Thioredoxin from Candidatus Methanomassiliicoccus intestinalis belongs to a family of small proteins that use a pair of cysteines to reduce disulfide bonds in other proteins. The surface targeted here poses a mixed chemical problem. Much of it is non-polar: an exposed tryptophan, prolines, a methionine and several aliphatic side chains, spread over loops and the ends of helices. A binder has to cover that greasy surface, yet the loops also expose polar backbone groups that lose water when they are buried and need new partners. The binder is a nanobody, which meets the target mainly through three loops, CDR1, CDR2 and CDR3.

Every structure and every outcome described here is computed by a model; none has been measured in a laboratory.

Target sequence: MSENAIEISQDNFEKITKENSKLIVDCWAPWCGPCRMMGPIIDNLAVKHAGNVVFGKLNVDDNPVISAKYGISAIPTLLLFKDGEFVTQSVGLMPENEIESWMKNYF

Starting binder sequence: QVQLQESGGGLVQAGGSLRLSCKASGIISSIMYITWYRQAPGKERELVALIDSGGSTFTVDSVKGRFTISRDNVQNTVYLEMNNLKPEDTAVYYCNAASLRFKREYWGQGTQVTVSS

The two are predicted to dock like this:
């Protein structure tokens, strides 16, 4: 079980989604100010929910195929996967408590 | 490809109000959100408030309840309404636009806000 947010790329994406029943993916880019603000929040959540929910980070500049597959038109965006299936996404910067409330609707 | 022009800064006494404006021009359909940042002397630039193309907003806790971000889509202008201003709000305020299409941010030149005691 990962205790920290996982780097997700086109190379490991399918494996990570299939191996983890509860997965949240933070879609970000280095130039995006709000994304840099949300990154530490995702890091904290990954530790807080270790053993239950896996958190990943996806750099959209480096992973255009995945970005296109999920129609990422704005960042930051959180993708939610349950039992290997895409469920929903949330667009925009959110504080930690709002992310937790949001994911409870599906997990 | 996007230009931003801030206005509305100035000198105001503590407890006062100001409204900052950020007018966007160029390929504005590419903008996914407009953000206000501020930078006080000797400090790093910090995000203050954000409004996305759908009208959803985010405001940092330190100014929540005092600052409101809003948008006029006809004028392509984003506003930061600042109420109950405090000396610690003194900073240069910058407007920022982000475009995933162009993979970059665009910055205005900044507007000074000075809050005297």
């Amino acid at each position: 079980m990962s205790e920290n947010a996982i780097e997700i790329s086109q190379d490991n994406f399918e494996k990570i989604t299939k191996e983890n029943s509860k997965l949240i993916v933070d879609c970000w880019a280095p130039w995006c100010g709000p994304c840099r603000m949300m990154g530490p929040i995702i890091d904290n959540l990954a530790v807080k929910h270790a053993g239950n929910v896996v958190f990943g980070k996806l750099n959209v500049d480096d992973n255009p195929v995945i970005s296109a597959k999920y129609g990422i038109s704005a960042i930051p965006t959180l993708l939610l996967f349950k039992d290997g299936e895409f469920v929903t996404q949330s667009v925009g910067l959110m504080p930690e408590n709002e992310i937790e409330s949001w994911m409870k609707n599906y997990f | 490809q996007v230009q931003l022009q801030e206005s509305g800064g100035g000198l105001v006494q503590a407890g006062g109000s100001l409204r900052l404006s950020c007018k966007a021009s160029g390929i504005i359909s590419s903008i996914m959100y407009i953000t206000w940042y501020r930078q006080a002397p000797g400090k790093e630039r910090e995000l203050v408030a954000l409004i996305d193309s759908g009208g959803s907003t985010f405001t940092v806790d330190s100014v929540k309840g005092r600052f409101t971000i809003s948008r006029d889509n006809v004028q392509n202008t984003v506003y930061l309404e600042m109420n109950n201003l405090k000396p610690e709000d003194t900073a240069v305020y910058y407007c920022n636009a982000a475009s995933l299409r162009f993979k970059r941010e665009y910055w205005g030149q900044g507007t000074q806000v000075t809050v005297s005691s």

Residues are numbered sequentially along each chain, not by an antibody scheme.

In the starting model, the binder's CDR1 places M32 on the target's W31, A74 and I75, and Y33 on P34. From CDR2, L50 packs on P34, while F58 covers M37, L93 and P95. Framework residue L47 adds contact with P34 and M37. In CDR3, L100 reaches W31 and the stretch from I72 to I75, K103 lies on W31, and E105 both packs on W31 and hydrogen-bonds through its side chain to the backbone of G33. This design is the first reference.

Candidate 1: Y33V + L100H + R104I

Adding Y33V + L100H + R104I to the binder should make binding much weaker. In the reference, Y33 packs on the target's P34, L100 covers W31 and the I72 to I75 stretch, and R104 only grazes W31. With all three changed, the model finds no dependable placement for the binder. A likely contributor is the swap of greasy L100 for a more polar histidine on a largely non-polar patch, but the three mutations are not separated. The reference stays.

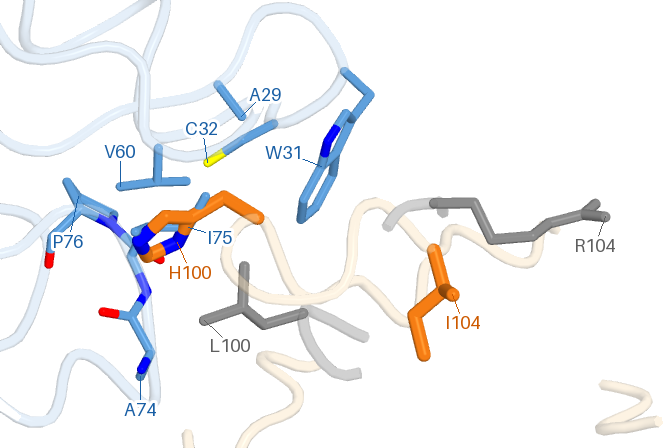
L100H and R104I laid onto the earlier design's pose near the target's W31, V60, A74 and I75, with the old side chains gray, the new ones orange and the target's residues blue. The close-ups each come from a single predicted structure, whose polar contacts are dashed; the text goes by what most predictions agree on, which may be fewer bonds.

Candidate 2: S99K

If the binder undergoes S99K, its complex with the target is predicted to form far less readily. S99, in CDR3, makes only slight contact with the target's W31, so little direct packing is at stake. Even so, the modelled pose is no longer reliable. One inference is that a long, charged lysine is hard to fit among the neighbors present in this design. The reference keeps S99.

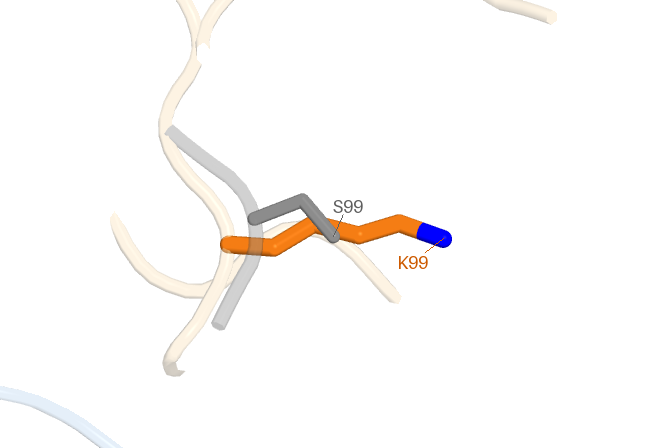
S99K laid onto the earlier design's pose, where no target residue is close enough to be drawn.

Candidate 3: T35D

Binding by the T35D variant is predicted to trail that of the reference. Position 35 sits in CDR1 at the fringe of the interface. The threonine makes slight contact with the target's P34, and so does the aspartate that replaces it. The mutation adds a negative charge, but the contacts do not explain the loss. T35 remains in the reference.

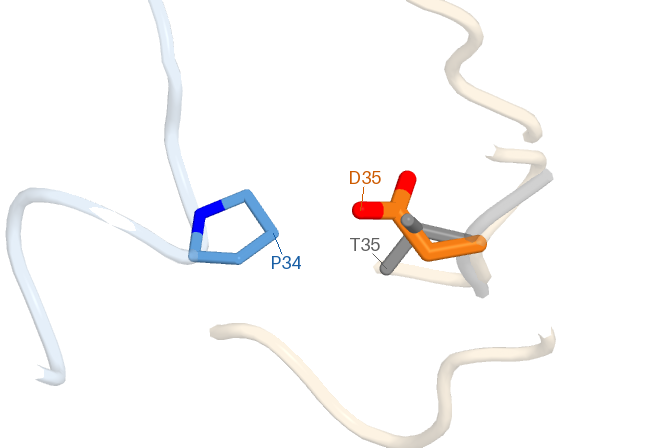
T35D beside the target's P34.

Candidate 4: L50D

Against the target, the L50D variant is predicted to perform better than the reference. L50, in CDR2, packs on the target's P34. D50 touches P34 and L93 only lightly, while the unchanged Y33 now also packs on C32. The gain therefore does not come from more packing at position 50 itself. It may be that a charged side chain suits this lightly covered spot better than an exposed leucine does. L50D is carried forward in the new reference.

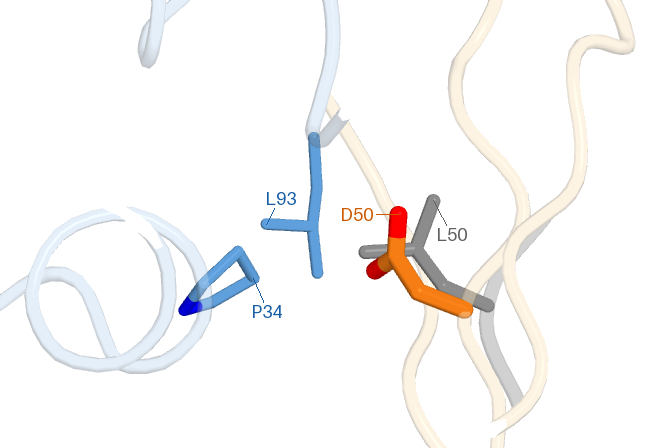
L50D beside the target's P34 and L93.

Candidate 5: S56T

The outcome of S56T for engagement of the target is predicted to be essentially no change. S56, in CDR2, has no steady contact with the target. Threonine, slightly larger and still polar, brushes V91 and L93. Such light contact at the rim plausibly counts for little. The reference keeps S56.

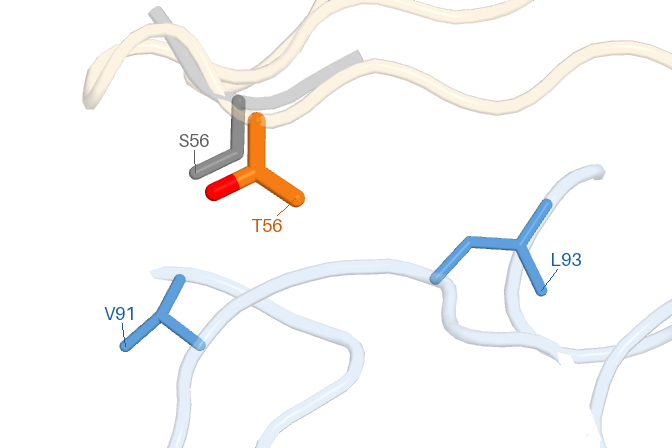
S56T near the target's V91 and L93.

Candidate 6: M32N

Adding M32N to the binder should make binding much weaker. M32, in CDR1, packs on the target's W31, A74 and I75, a non-polar cluster. With asparagine there, no trustworthy pose emerges. The natural inference is that a shorter, polar side chain gives up greasy packing and, in this design, finds nothing to make up for it. M32 stays.

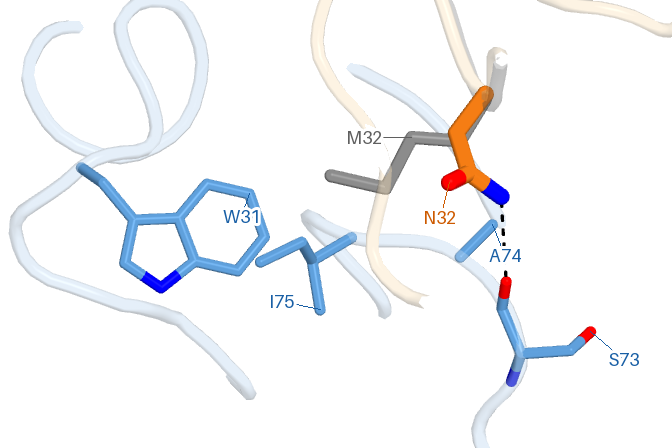
M32N near the target's W31, S73, A74 and I75.

Candidate 7: F58W

If the binder undergoes F58W, its complex with the target is expected to form less readily. In the current reference, F58 of CDR2 packs on the target's L93, M94 and P95. The tryptophan keeps L93 and picks up M37, but loses M94 and P95. Both side chains are aromatic, so the difference probably lies in size: the bulkier ring seems to fit this patch less well. F58 is retained.

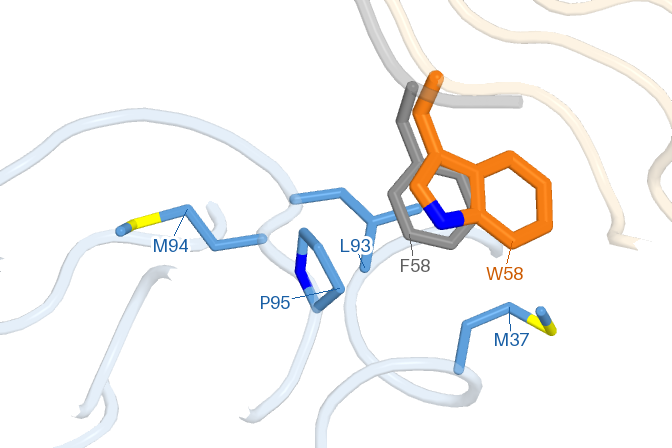
F58W near the target's M37, L93, M94 and P95.

Candidate 8: M32N + S99K + L100Y

Binding by the M32N + S99K + L100Y variant is predicted to trail far behind that of the reference. The mutations replace M32 on the target's W31, A74 and I75, S99 at the edge of W31, and L100 on W31 and the I72 to I75 stretch. No firm pose results. M32N and S99K each do serious predicted harm alone, so a poor result together is unsurprising; what L100Y contributes cannot be read from this candidate. None of the three is kept.

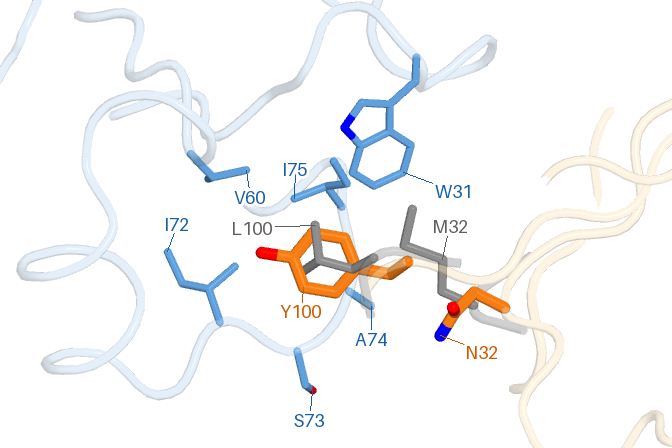
M32N and L100Y near the target's W31, V60, I72, S73, A74 and I75.

Candidate 9: S56T + S99K + L100Y

Against the target, the S56T + S99K + L100Y variant is predicted to perform far worse than the reference. Position 56 lacks steady contact, S99 touches the target's W31 lightly, and L100 is a major contact on W31 and I72 to I75. The model again cannot settle the binder in place. S56T is neutral on its own and S99K damaging on its own, so the lysine is the likelier culprit, though L100Y remains untested by itself. The reference is unchanged.

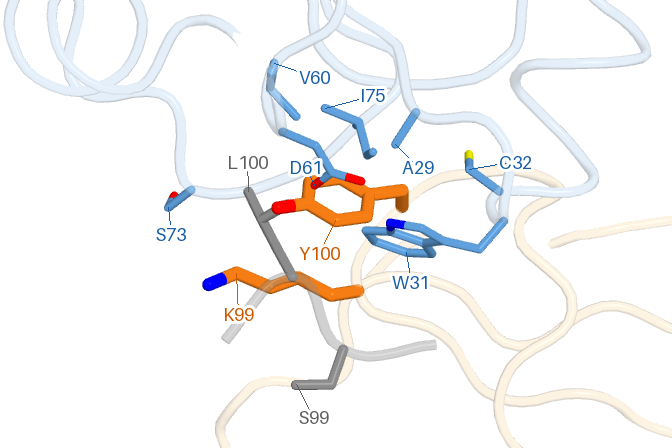
S99K and L100Y laid onto the earlier design's pose near the target's W31, V60, D61, S73 and I75.

Candidate 10: S56T + L100Y + F102A

The outcome of S56T + L100Y + F102A for engagement of the target is predicted to be an improvement. In CDR3, Y100 gives up the leucine's contact with the target's W31 but gains V60, while holding I72, S73, A74 and I75. T56 brushes V91, and position 102 has no steady contact before or after. Tyrosine, aromatic but with a polar hydroxyl, plausibly suits this mostly greasy patch with a serine in it. Since S56T alone changes little, the gain may come from L100Y, F102A or the combination. All three enter the new reference.

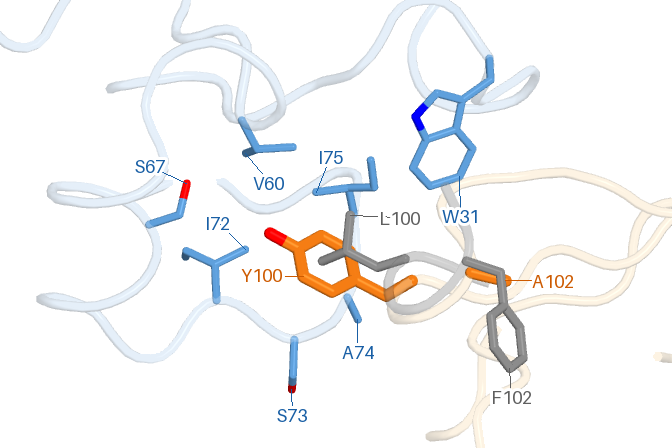
L100Y and F102A near the target's V60, I72, S73, A74 and I75.

Candidate 11: M32N + I34M + S99K

Adding M32N + I34M + S99K to the binder should make binding much weaker. M32 still packs on the target's W31, A74 and I75 in the reference, S99 only skims W31, and I34 has no steady contact. The changed binder has no convincing pose. Loss of the methionine's non-polar packing may contribute, but the shares of the three mutations are unknown. The reference stands.

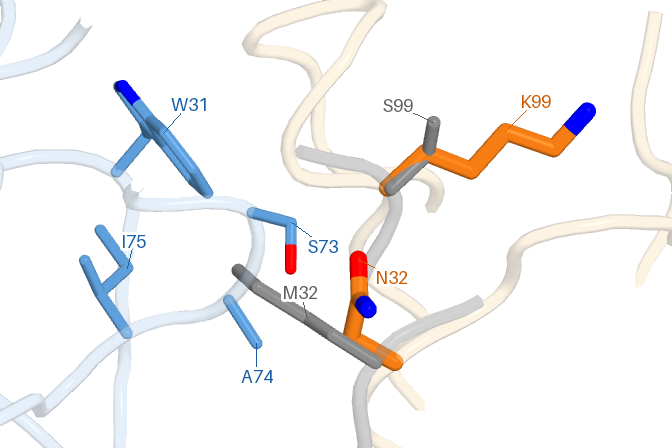
M32N and S99K near the target's W31, S73, A74 and I75.

Candidate 12: Y33E + F58W + E105S

If the binder undergoes Y33E + F58W + E105S, its complex with the target is predicted to form far less readily. In the reference, Y33 packs on the target's C32 and P34, F58 covers M37 and L93 to P95, and E105 packs on W31 while its side chain hydrogen-bonds to the G33 backbone. The model offers no secure pose for the variant. Y33E plausibly hurts by putting a negative charge where an aromatic ring had packed, but the effects are not separated. All three original residues stay.

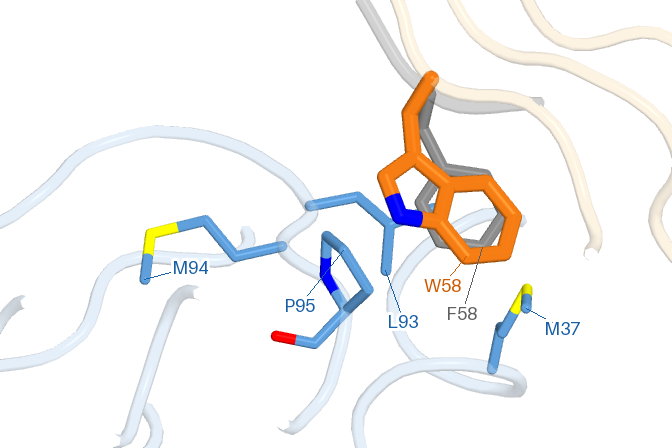
F58W near the target's M37, L93, M94 and P95.

Candidate 13: M32L + D50L + R104K

Binding by the M32L + D50L + R104K variant is predicted to fall far short of that of the reference. M32 packs on the target's W31, A74 and I75, D50 lightly touches P34 and L93, and R104 grazes W31. The pose becomes unreliable. D50L restores the leucine that the starting design improved by losing, so some loss is understandable. M32L stays non-polar and R104K keeps its charge, and the contacts do not explain so large a drop. The reference is kept.

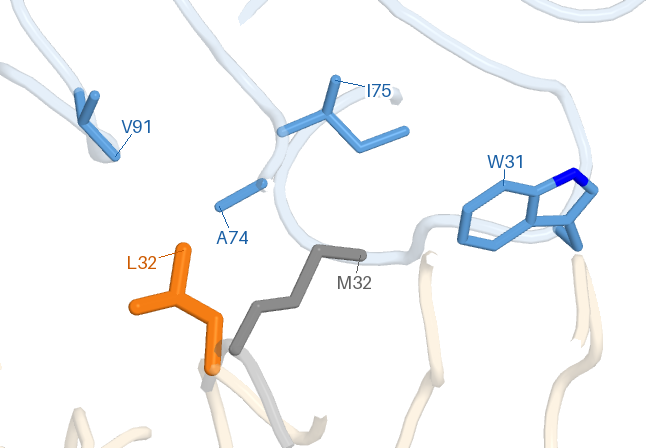
M32L near the target's W31, A74, I75 and V91.

Candidate 14: D50P + R104L + E105D

Against the target, the D50P + R104L + E105D variant is predicted to perform far worse than the reference. The first two positions touch the target lightly, D50 at P34 and L93, R104 at W31. E105 does more, packing on W31 and hydrogen-bonding to the backbone of G33. No pose can be trusted for the variant. Aspartate keeps the charge but is shorter, so it may not hold both contacts; D50P and R104L could matter as well. None is adopted.

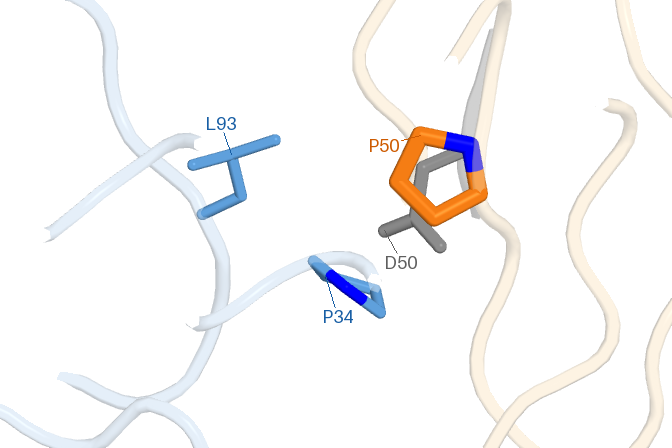
D50P near the target's P34 and L93.

Candidate 15: S99K

The outcome of S99K for engagement of the target is predicted to be a large loss. This repeats an earlier mutation in a changed setting, with D50, T56, Y100 and A102 now in place. S99 still has only light contact with the target's W31, and the lysine again leaves the binder without a dependable pose. Its length and charge remain the plausible obstacle in these surroundings. S99 stays.

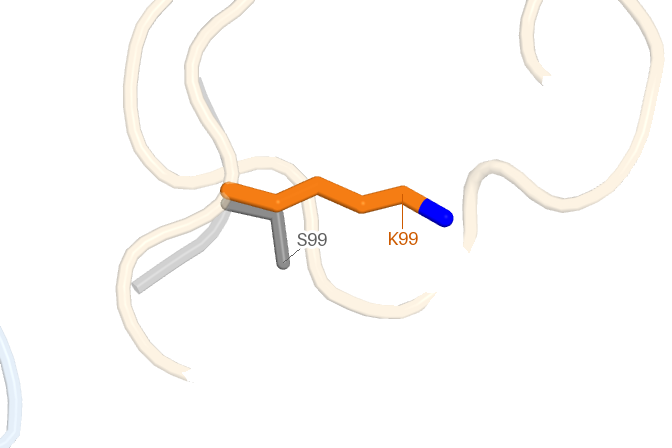
S99K in the binder, with no target residue close enough to be drawn.

Candidate 16: M32N + A98G + S99K

Adding M32N + A98G + S99K to the binder should make binding tighter. N32 keeps packing on the target's A74, gives up W31 and the methionine's packing on I75, and hydrogen-bonds through its side chain to the backbone of I75. G98 loses a slight contact with W31, while K99 retains one. Elsewhere, Y33 now packs on W31, and D52 packs on V91 and hydrogen-bonds to the backbone of G92. The new hydrogen bonds may offset the lost greasy contact. M32N and S99K each fail alone in the designs where they are tried, so the gain seems to depend on the combination, but A98G is never tested by itself. All three are carried forward.

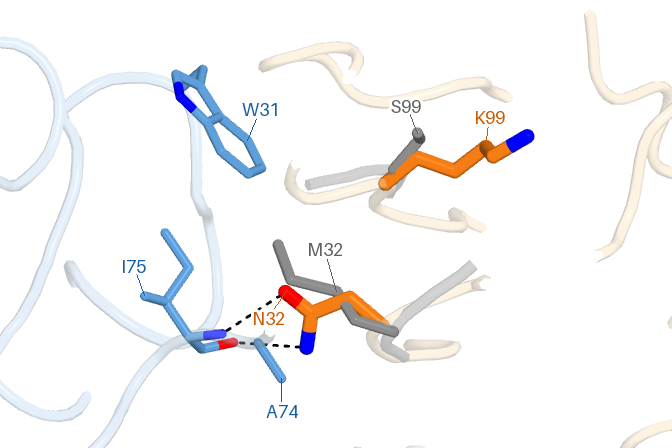
M32N and S99K near the target's W31, A74 and I75.

The overall best

The last reference is the best design overall, predicted to be far better than the start, with a confidently modelled interface. It carries M32N, L50D, S56T, A98G, S99K, L100Y and F102A.

Final binder sequence: QVQLQESGGGLVQAGGSLRLSCKASGIISSINYITWYRQAPGKERELVADIDSGGTTFTVDSVKGRFTISRDNVQNTVYLEMNNLKPEDTAVYYCNAGKYRAKREYWGQGTQVTVSS

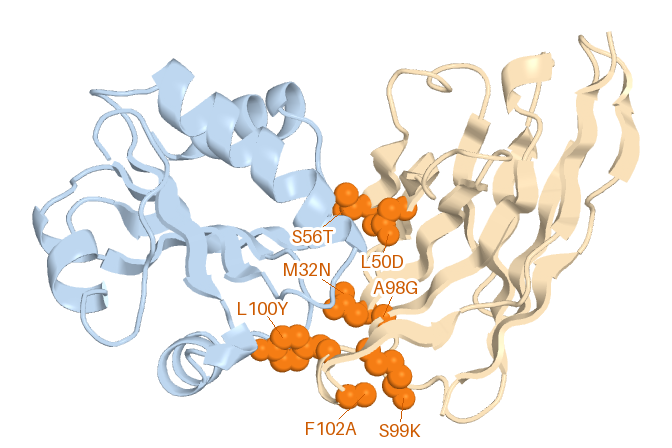
The whole final complex, with the target pale blue, the binder pale orange and the side chains that differ from the start shown as orange spheres.

What this target wants from a binder

The predictions favor an aromatic side chain at 58, with phenylalanine preferred to tryptophan, over the target's M37 and L93 to P95. They also favor keeping Y33 on W31, C32 and P34, and E105 on W31 and the G33 backbone, although replacements at both are seen only in failing combinations. L47 and K103 contribute contacts but are never varied.

At position 100, a large side chain that covers I72 to I75 looks valuable. Tyrosine appears in the best design, but its own effect is not isolated. At position 50, aspartate is favored over leucine, despite its lighter contact in the direct comparison.

Position 32 depends on context. Methionine serves by greasy packing; asparagine works only alongside A98G and S99K, where it hydrogen-bonds to the backbone of I75. D52, never mutated, makes a similar polar contact with G92.

The predictions advise against T35D, and against S99K or M32N on its own. Changes at R104 appear only in failing groups, so they call for caution rather than a verdict. The broader lesson is to cover the greasy surface, offer polar partners to the exposed loop backbone, and judge a mutation together with its neighbors.